# Side-chain recognition between a nanobody and a DUF2218 protein

The target is a DUF2218 domain-containing protein from Frigoribacterium.

Target sequence: MITATATVHTAHDAAGLFWLSRRLLSEHVAARVDEGQYLVQLADAGTVLLTETPEMLRFDVVVRDELSARRTRRALSAALHRLSPGAVSAMTWQVDALGSEPLPA

Starting nanobody, numbered sequentially along the chain: EVQLVESGGGLVQPGRSLTLSCAASGFTSDSDTTGWYRQAPGKQRELVAAINDRATGYADSVKGRFTISRDNAKNSIYLQMNSLRPEDTALYYCARERSGLGGPIKWVWGQGTQVTVSS

A model of the two together, with the target as the first chain:
């Protein structure tokens, strides 16, 4: 199992981040787990943890392997583009291994 | 129980203004997001504007013309609609995120108020 993190910025200020997060929450099954944190079920990306901050949206996922991480990256990017075309100005993607768990072959 | 009641819809000419109101009962948190949605005939329901204690946001099709606002003392949310166009014709709903930690977000919907923009 590995973790992957997306950091998403908009060309606009906090209003752009707010709009994008509200679009996600209005169109998907989600649960609030803390202030500004939601578990969101995305059809093509599975469950992601959304964290809202004043500067960016953060998405965290646990996936089986790097192929799954690349699939999730593409699905998340496509979902954000569909919900608010042109809103995302930058998206970074980082993949990390979970603790001591070996990655399956 | 949380209930939402919309009002303020009607028939208006293009270029005119309307204010929609959404009165809520059972409001417990200012951090919950309230939104205005609309559904035109033959189209899917779309989010038009949203507000909570941190921010407001608008669909591109209404930016600069519509303004969402909140009056916590009256437990009410408003949508000021200026420069109305025929394509704004729709049934307008308010909806509120009903939040609690650990559970699914449930949406509470009003019954809707009709806005018709026609010359």

All structures here are predicted, and all outcomes are computed from their interfaces rather than measured.

## The target's helix and neighbouring strand

The first mutant combines T33N and I105T. In the starting design, which serves as the initial reference, binder T33 in CDR1 hydrogen-bonds to target R22 and rests against it. Binder I105 in CDR3 contacts target A30, A31 and Y38, and shares a backbone hydrogen bond with A30. With these substitutions, predicted affinity falls. No reliable bound arrangement emerges. Both new side chains are more polar and may pack less well, but their effects cannot be separated.

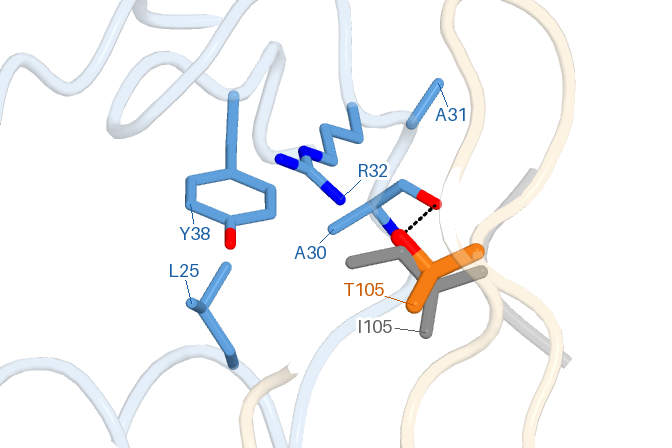
I105T beside target A30, A31 and Y38, with the old side chain in gray, the new one in orange and target residues in blue. Dashes in these pictures mark polar contacts in a single prediction; a bond that most other predictions lack is treated as absent in the text.

I51Y changes a CDR2 residue that only grazes target F18. Upon this substitution, the complex is predicted to form less readily. The placement of the binder is uncertain, so contacts offer no explanation, although the larger ring might disturb the shape of CDR2.

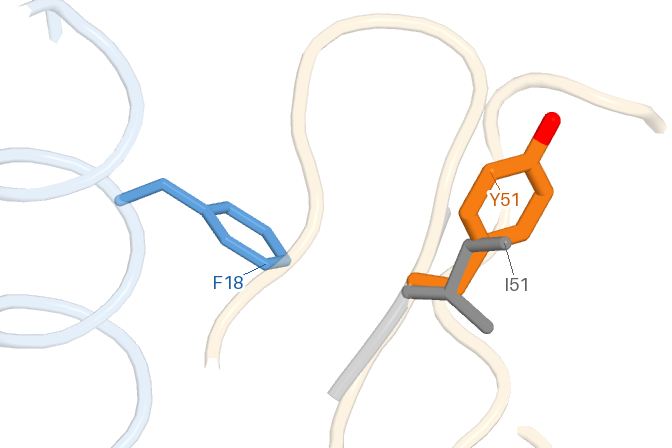
I51Y near target F18.

A50L and A59Y enlarge two CDR2 alanines that lie against F18 and W19, respectively, on the target's helix. This mutant should bind less tightly than the reference. It cannot be positioned with confidence. An alanine already touching an aromatic ring may have little room to grow, so crowding at one or both sites is plausible.

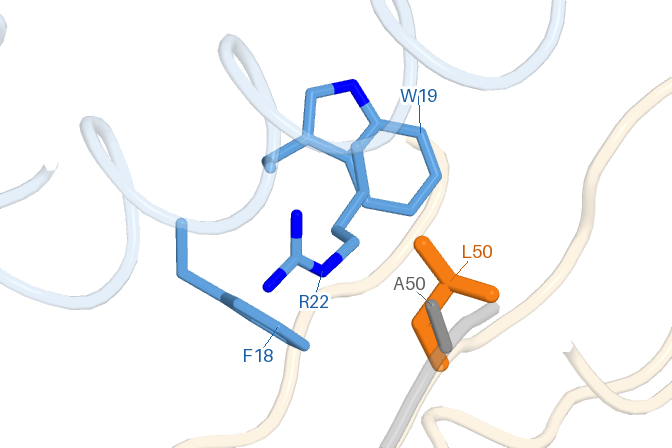
A50L with target F18, W19 and R22.

I105F puts a ring in place of the branched side chain that meets target A30, A31 and Y38. I'd call it about neutral for predicted binding, and isoleucine stays. F105 retains the backbone bond and trades contact with target A31 for L25. Elsewhere, binder T33 reaches target F18, while binder R54 loses its salt bridge to target E52. These gains and losses may roughly cancel.

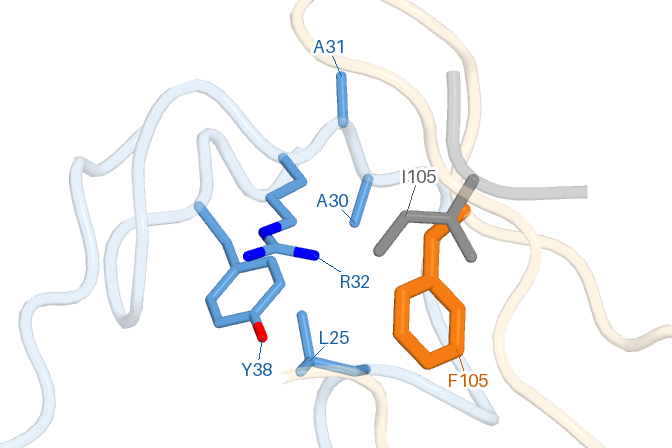
I105F among target L25, A30, A31 and Y38.

G103E adds an acidic side chain to CDR3, where glycine only brushes A30, A31 and R32 of the target's strand. For this mutant, computed affinity improves, and it becomes the reference. E103 itself still makes little contact, but binder I105 now reaches target L25, and the salt bridge from binder R54 to target E52 disappears. The contacts do not clearly explain the gain. Glutamate may restrain a flexible loop or feel a longer-range attraction to target R32.

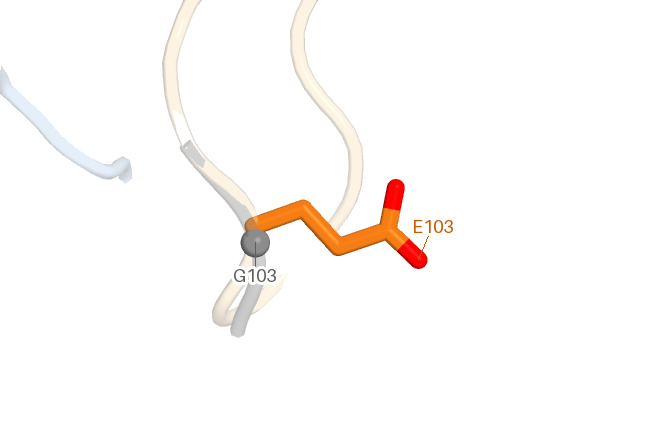
G103E, with no target residue close enough to be drawn.

## Around target R22 and W19

T33R and G100R introduce two arginines, one replacing the threonine bonded to target R22 and the other a glycine at the fringe of target R32. In comparison to the reference, this mutant shows a large loss of predicted affinity. R33 lies against target R22, bringing two positive charges together, while R100 hardly engages the target. Binder I105 also loses contact with target L25. Repulsion at R22 is a likely contributor.

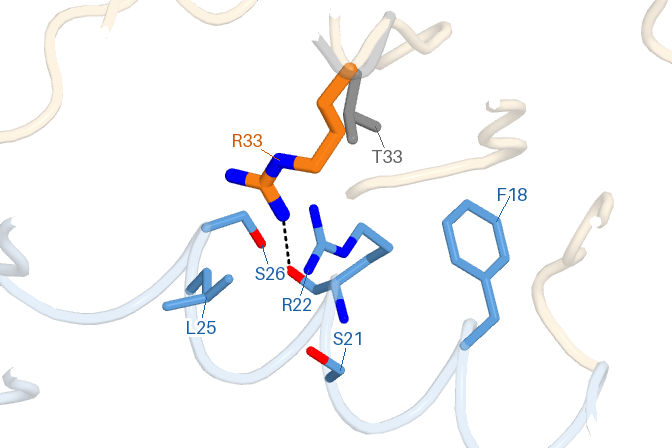
T33R with target F18, R22, L25 and S26.

T33R alone replaces the same partner of target R22 while leaving binder G100 intact. With this single substitution, predicted affinity falls steeply. There is no dependable model of the complex, but T33R is evidently sufficient for a large loss. A long, positive side chain probably fits poorly beside the target's own arginine.

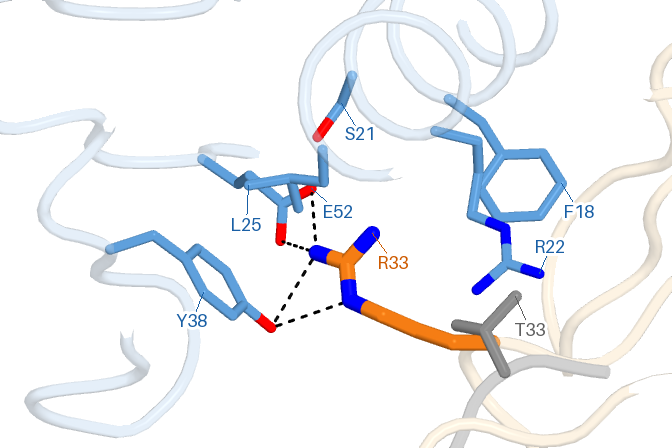
T33R with target F18, R22, Y38 and E52.

G57R and Y58L alter adjacent CDR2 residues. The glycine lightly touches target A15, F18 and W19, and the tyrosine skims W19. Upon the double substitution, the complex is expected to form far less readily. Its geometry is unresolved. Arginine may need space that glycine leaves to the target's helix, though this pair does not isolate the cause.

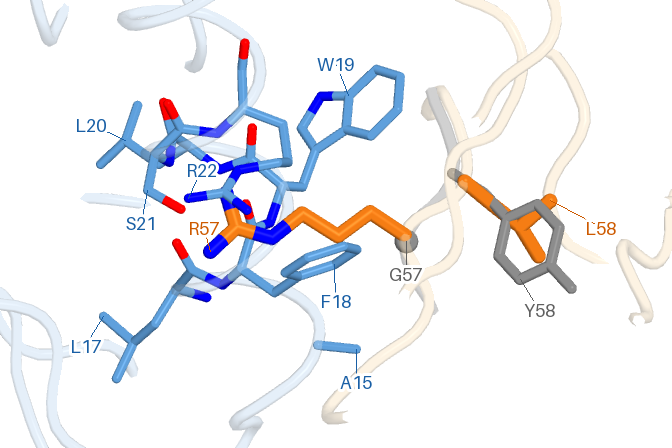
G57R and Y58L laid onto the earlier design's pose, near target A15, F18 and W19.

R54K exchanges one positive side chain for another at a CDR2 position close to the like charge of target R22. The mutant should bind about as well as the reference, which keeps R54. The lysine makes no persistent contact with the target. Relieving this particular pairing of charges seems to be worth little, perhaps because it lies at the edge of the interface.

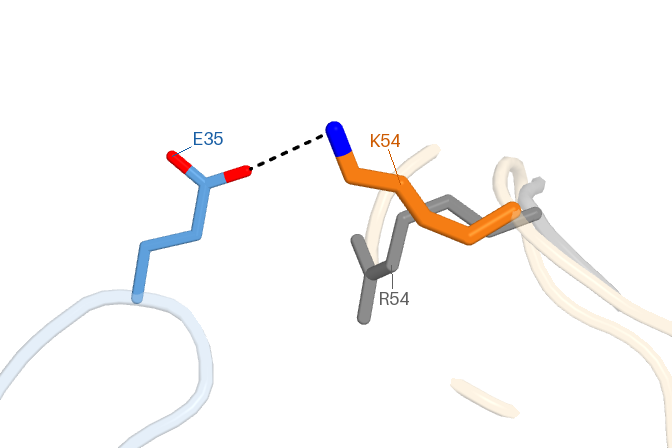
R54K with target E35.

T33V and G102F come together. The threonine hydrogen-bonds to target R22, and the glycine pairs its backbone with that of target R32. I'd call the combination neutral for predicted binding, and it is not carried forward. V33 gives up the hydrogen bond but lies against target F18 and R22, while F102 keeps the backbone bond and adds contact with target V33. The hydroxyl at binder position 33 appears dispensable here, although the added packing could be masking a cost.

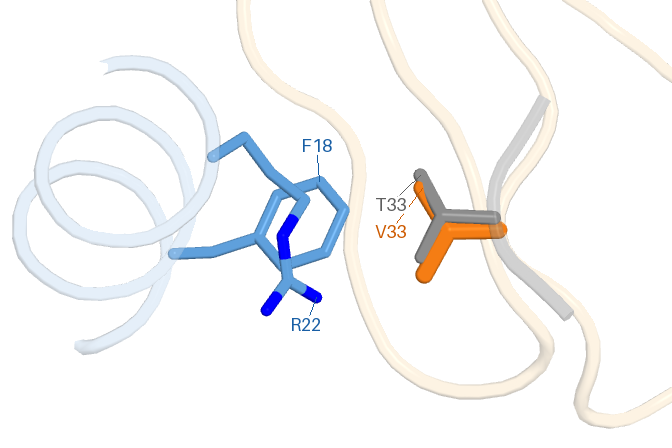
T33V beside target F18 and R22.

## CDR3 between the helix end and the strand

W107Y changes the CDR3 ring that rests on target S26, near the end of the helix. For this mutant, predicted affinity improves, and W107Y joins G103E in the reference. Y107 preserves the contact and adds hydrogen bonds to the backbone of target L25 and S26. Carbonyls at the end of a helix often lack partners within it, so the tyrosine hydroxyl probably supplies a donor where tryptophan cannot place one.

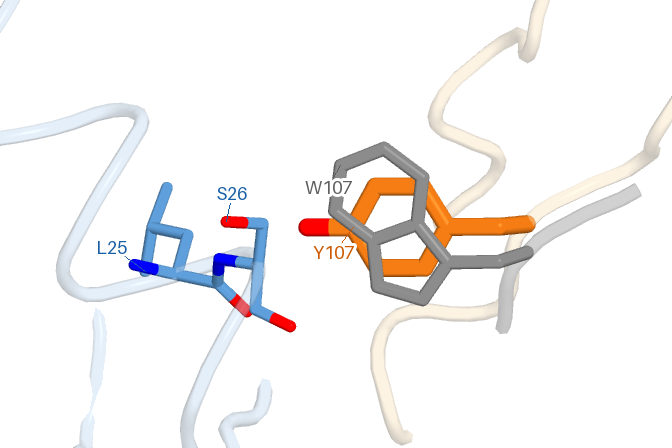
W107Y beside target L25 and S26.

I105Y replaces the isoleucine nestled among target L25, A30, A31 and Y38. In comparison to the reference, the binder carrying it shows a large loss of computed affinity. Y105 keeps the backbone bond and all these neighbours except A31. However, binder E97 loses its salt bridge to target R22, binder S99 its hydrogen bond to target R32, and binder Y107 its bond to target L25. Since phenylalanine is tolerated in an earlier background, the extra hydroxyl, perhaps together with Y107, may push CDR3 out of place.

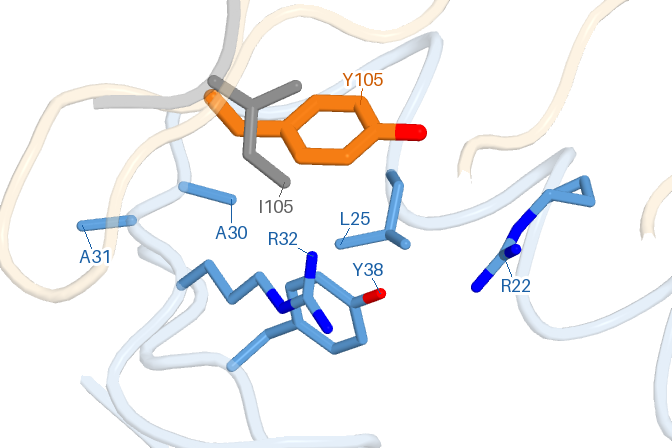
I105Y among target R22, L25, A30, R32 and Y38.

S99T adds a methyl group to a CDR3 serine that both touches and hydrogen-bonds to target R32. With this substitution, modelled affinity falls. T99 remains against the arginine, but the hydrogen bond is gone. Branching so close to the backbone may spoil a snug fit and turn the hydroxyl away.

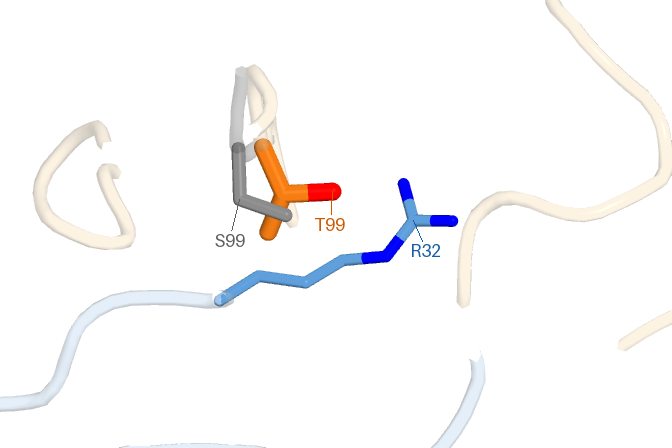
S99T beside target R32.

E97Y replaces the CDR3 glutamate that lies along target R22 and forms a salt bridge with it. Upon this substitution, the complex is predicted to form much less readily. No trustworthy binding position is found. Tyrosine both removes the complementary charge and adds bulk, and either could account for the loss.

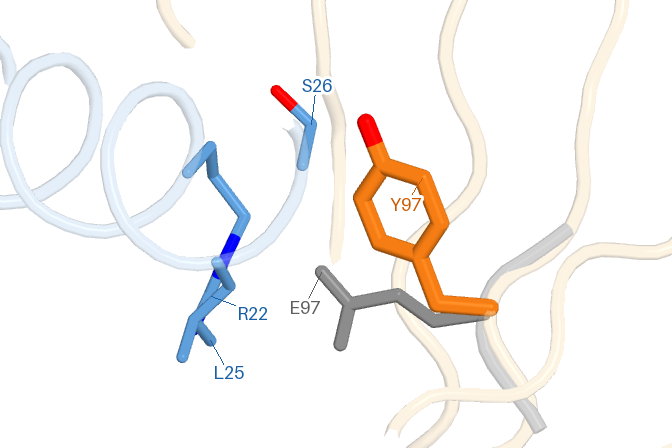
E97Y laid onto the earlier design's pose, near target R22, L25 and S26.

## The aromatic surfaces of target W19, Y38 and F18

A59K lengthens the binder residue against target W19, while I105V shortens the one against target L25, A30, A31 and Y38. This double mutant should bind more tightly than the reference, and both substitutions are carried forward. K59 still meets W19, and V105 retains its backbone bond and its neighbours apart from L25. Binder T33 and S99 lose their side-chain hydrogen bonds to target R22 and R32, respectively. Lysine can lay its methylene groups and positive charge over an indole ring, and valine may seat more easily against the strand, but neither substitution can be credited alone.

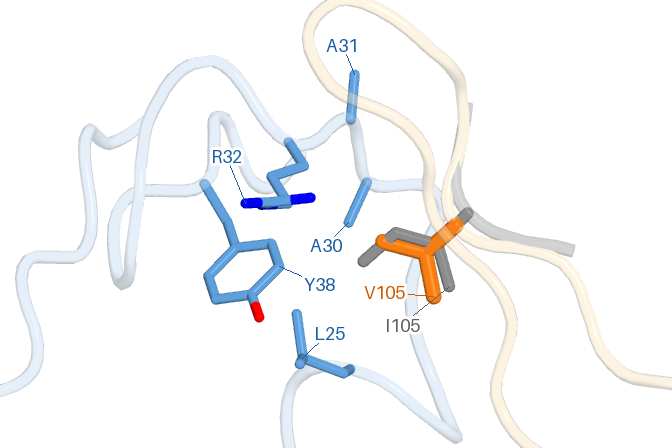
I105V among target L25, A30, A31 and Y38.

Y58G removes a binder ring that has only marginal contact with target W19. I'd call it neutral for predicted binding, and the reference keeps Y58. Glycine is similarly peripheral, suggesting that the ring contributes little to the interface. This shifts suspicion toward G57R in its earlier pairing with Y58L, without proving the case.

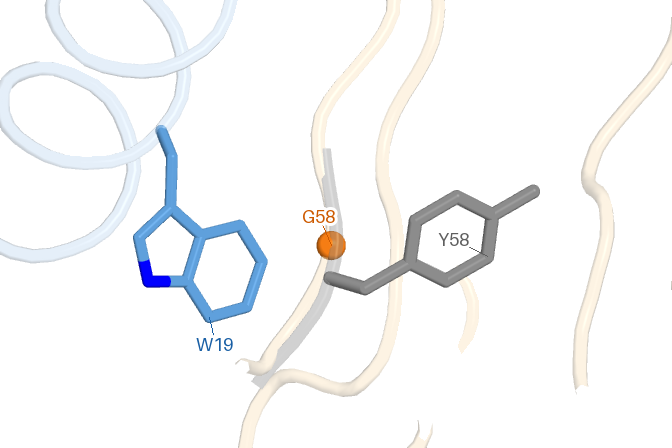
Y58G near target W19.

S99Y enlarges the serine that now lies against target R32 and hydrogen-bonds to it through the binder's backbone. For this mutant, predicted affinity declines sharply. Y99 still touches R32 and gains a hydrogen bond to target Y38, but the backbone bond is lost. Taken with S99T, this suggests that the site needs a small residue, and that a new hydrogen bond cannot make up for a disturbed fit.

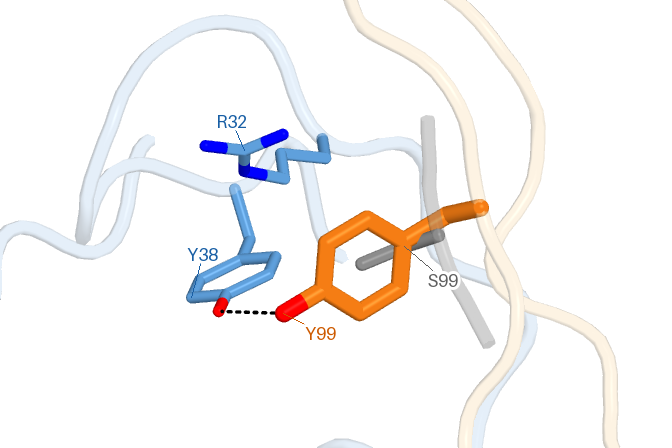
S99Y with target R32 and Y38.

T56F and G57I add hydrophobic bulk to CDR2, where threonine grazes target A15 and F18, and glycine grazes target F18 and W19. In comparison to the reference, this mutant shows a large loss of predicted affinity. Its contacts cannot be assigned reliably. Although the nearby target surface is hydrophobic, there may be no room for these side chains, or the binder's backbone may need glycine at position 57.

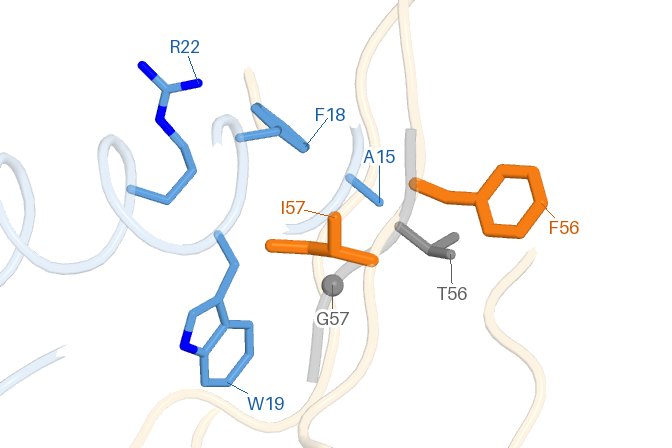
T56F and G57I near target A15, F18, W19 and R22.

N52D and G57R place charges where binder N52 rests on target F18 and binder G57 skirts target F18 and W19. With this pair, predicted affinity falls a long way. R57 contacts F18, but D52 has no lasting partner. Binder T33 and framework L47 come away from target R22, framework Y37 leaves target S26, and binder D60 approaches the like charge of target D13. Such scattered changes suggest that the whole binder shifts, possibly to accommodate the arginine, though N52D may share the responsibility.

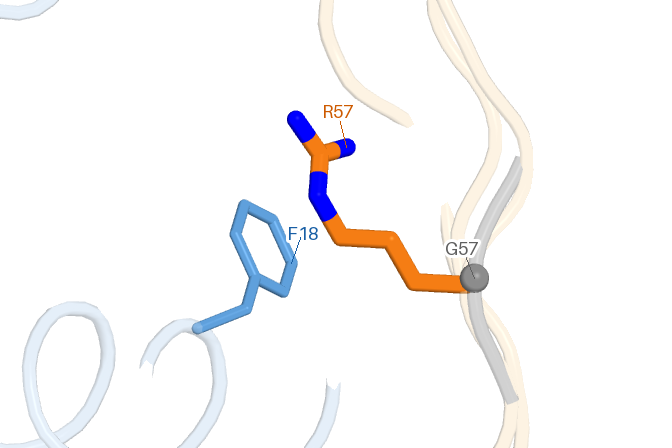
G57R beside target F18, with the old binder laid onto the new pose.

## The interface as a whole

The best design of the series carries A59K, G103E, I105V and W107Y. Its predicted binding is far better than that of the starting design, and its interface is modelled with moderate confidence.

Final sequence: EVQLVESGGGLVQPGRSLTLSCAASGFTSDSDTTGWYRQAPGKQRELVAAINDRATGYKDSVKGRFTISRDNAKNSIYLQMNSLRPEDTALYYCARERSGLGEPVKYVWGQGTQVTVSS

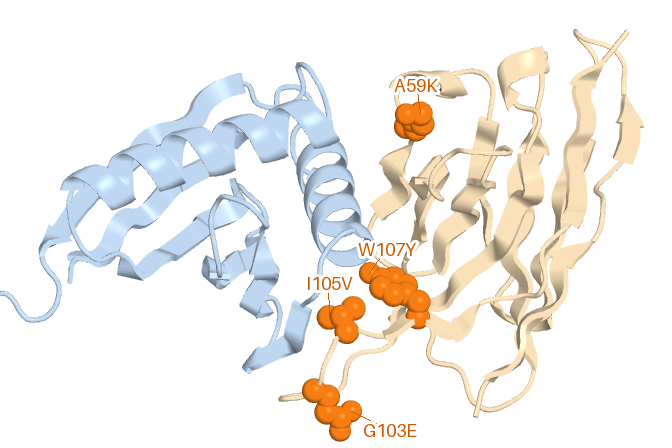
The whole final complex, with the target in pale blue, the binder in pale orange and side chains that differ from the start as orange spheres.

Along the target's helix, the predictions favor a compact binder surface. Binder T33, A50, N52 and A55 meet target F18, while L47 and K59 cover target W19. Target R22 is best served by an acidic partner at binder position 97 and a small, uncharged neighbour at 33. At the helix end, binder Y37 touches target S26, and tyrosine at 107 bonds to the backbone of target L25 and S26.

Along the strand, the predictions favor backbone hydrogen bonds from binder positions 99, 102 and 103 to target R32, and from 105 to target A30, with binder L101 resting on target V33 and D34. The preferred side chains are serine at 99, glutamate at 103 and a modest hydrophobic residue at 105, where valine does well in company with K59.

The predictions disfavor arginine at binder position 33, tyrosine at 51, 97 or 105, and enlargement of S99 or of positions 50 and 59 together. They also favor keeping G57: every mutant that replaces it fares far worse, although each carries a second substitution.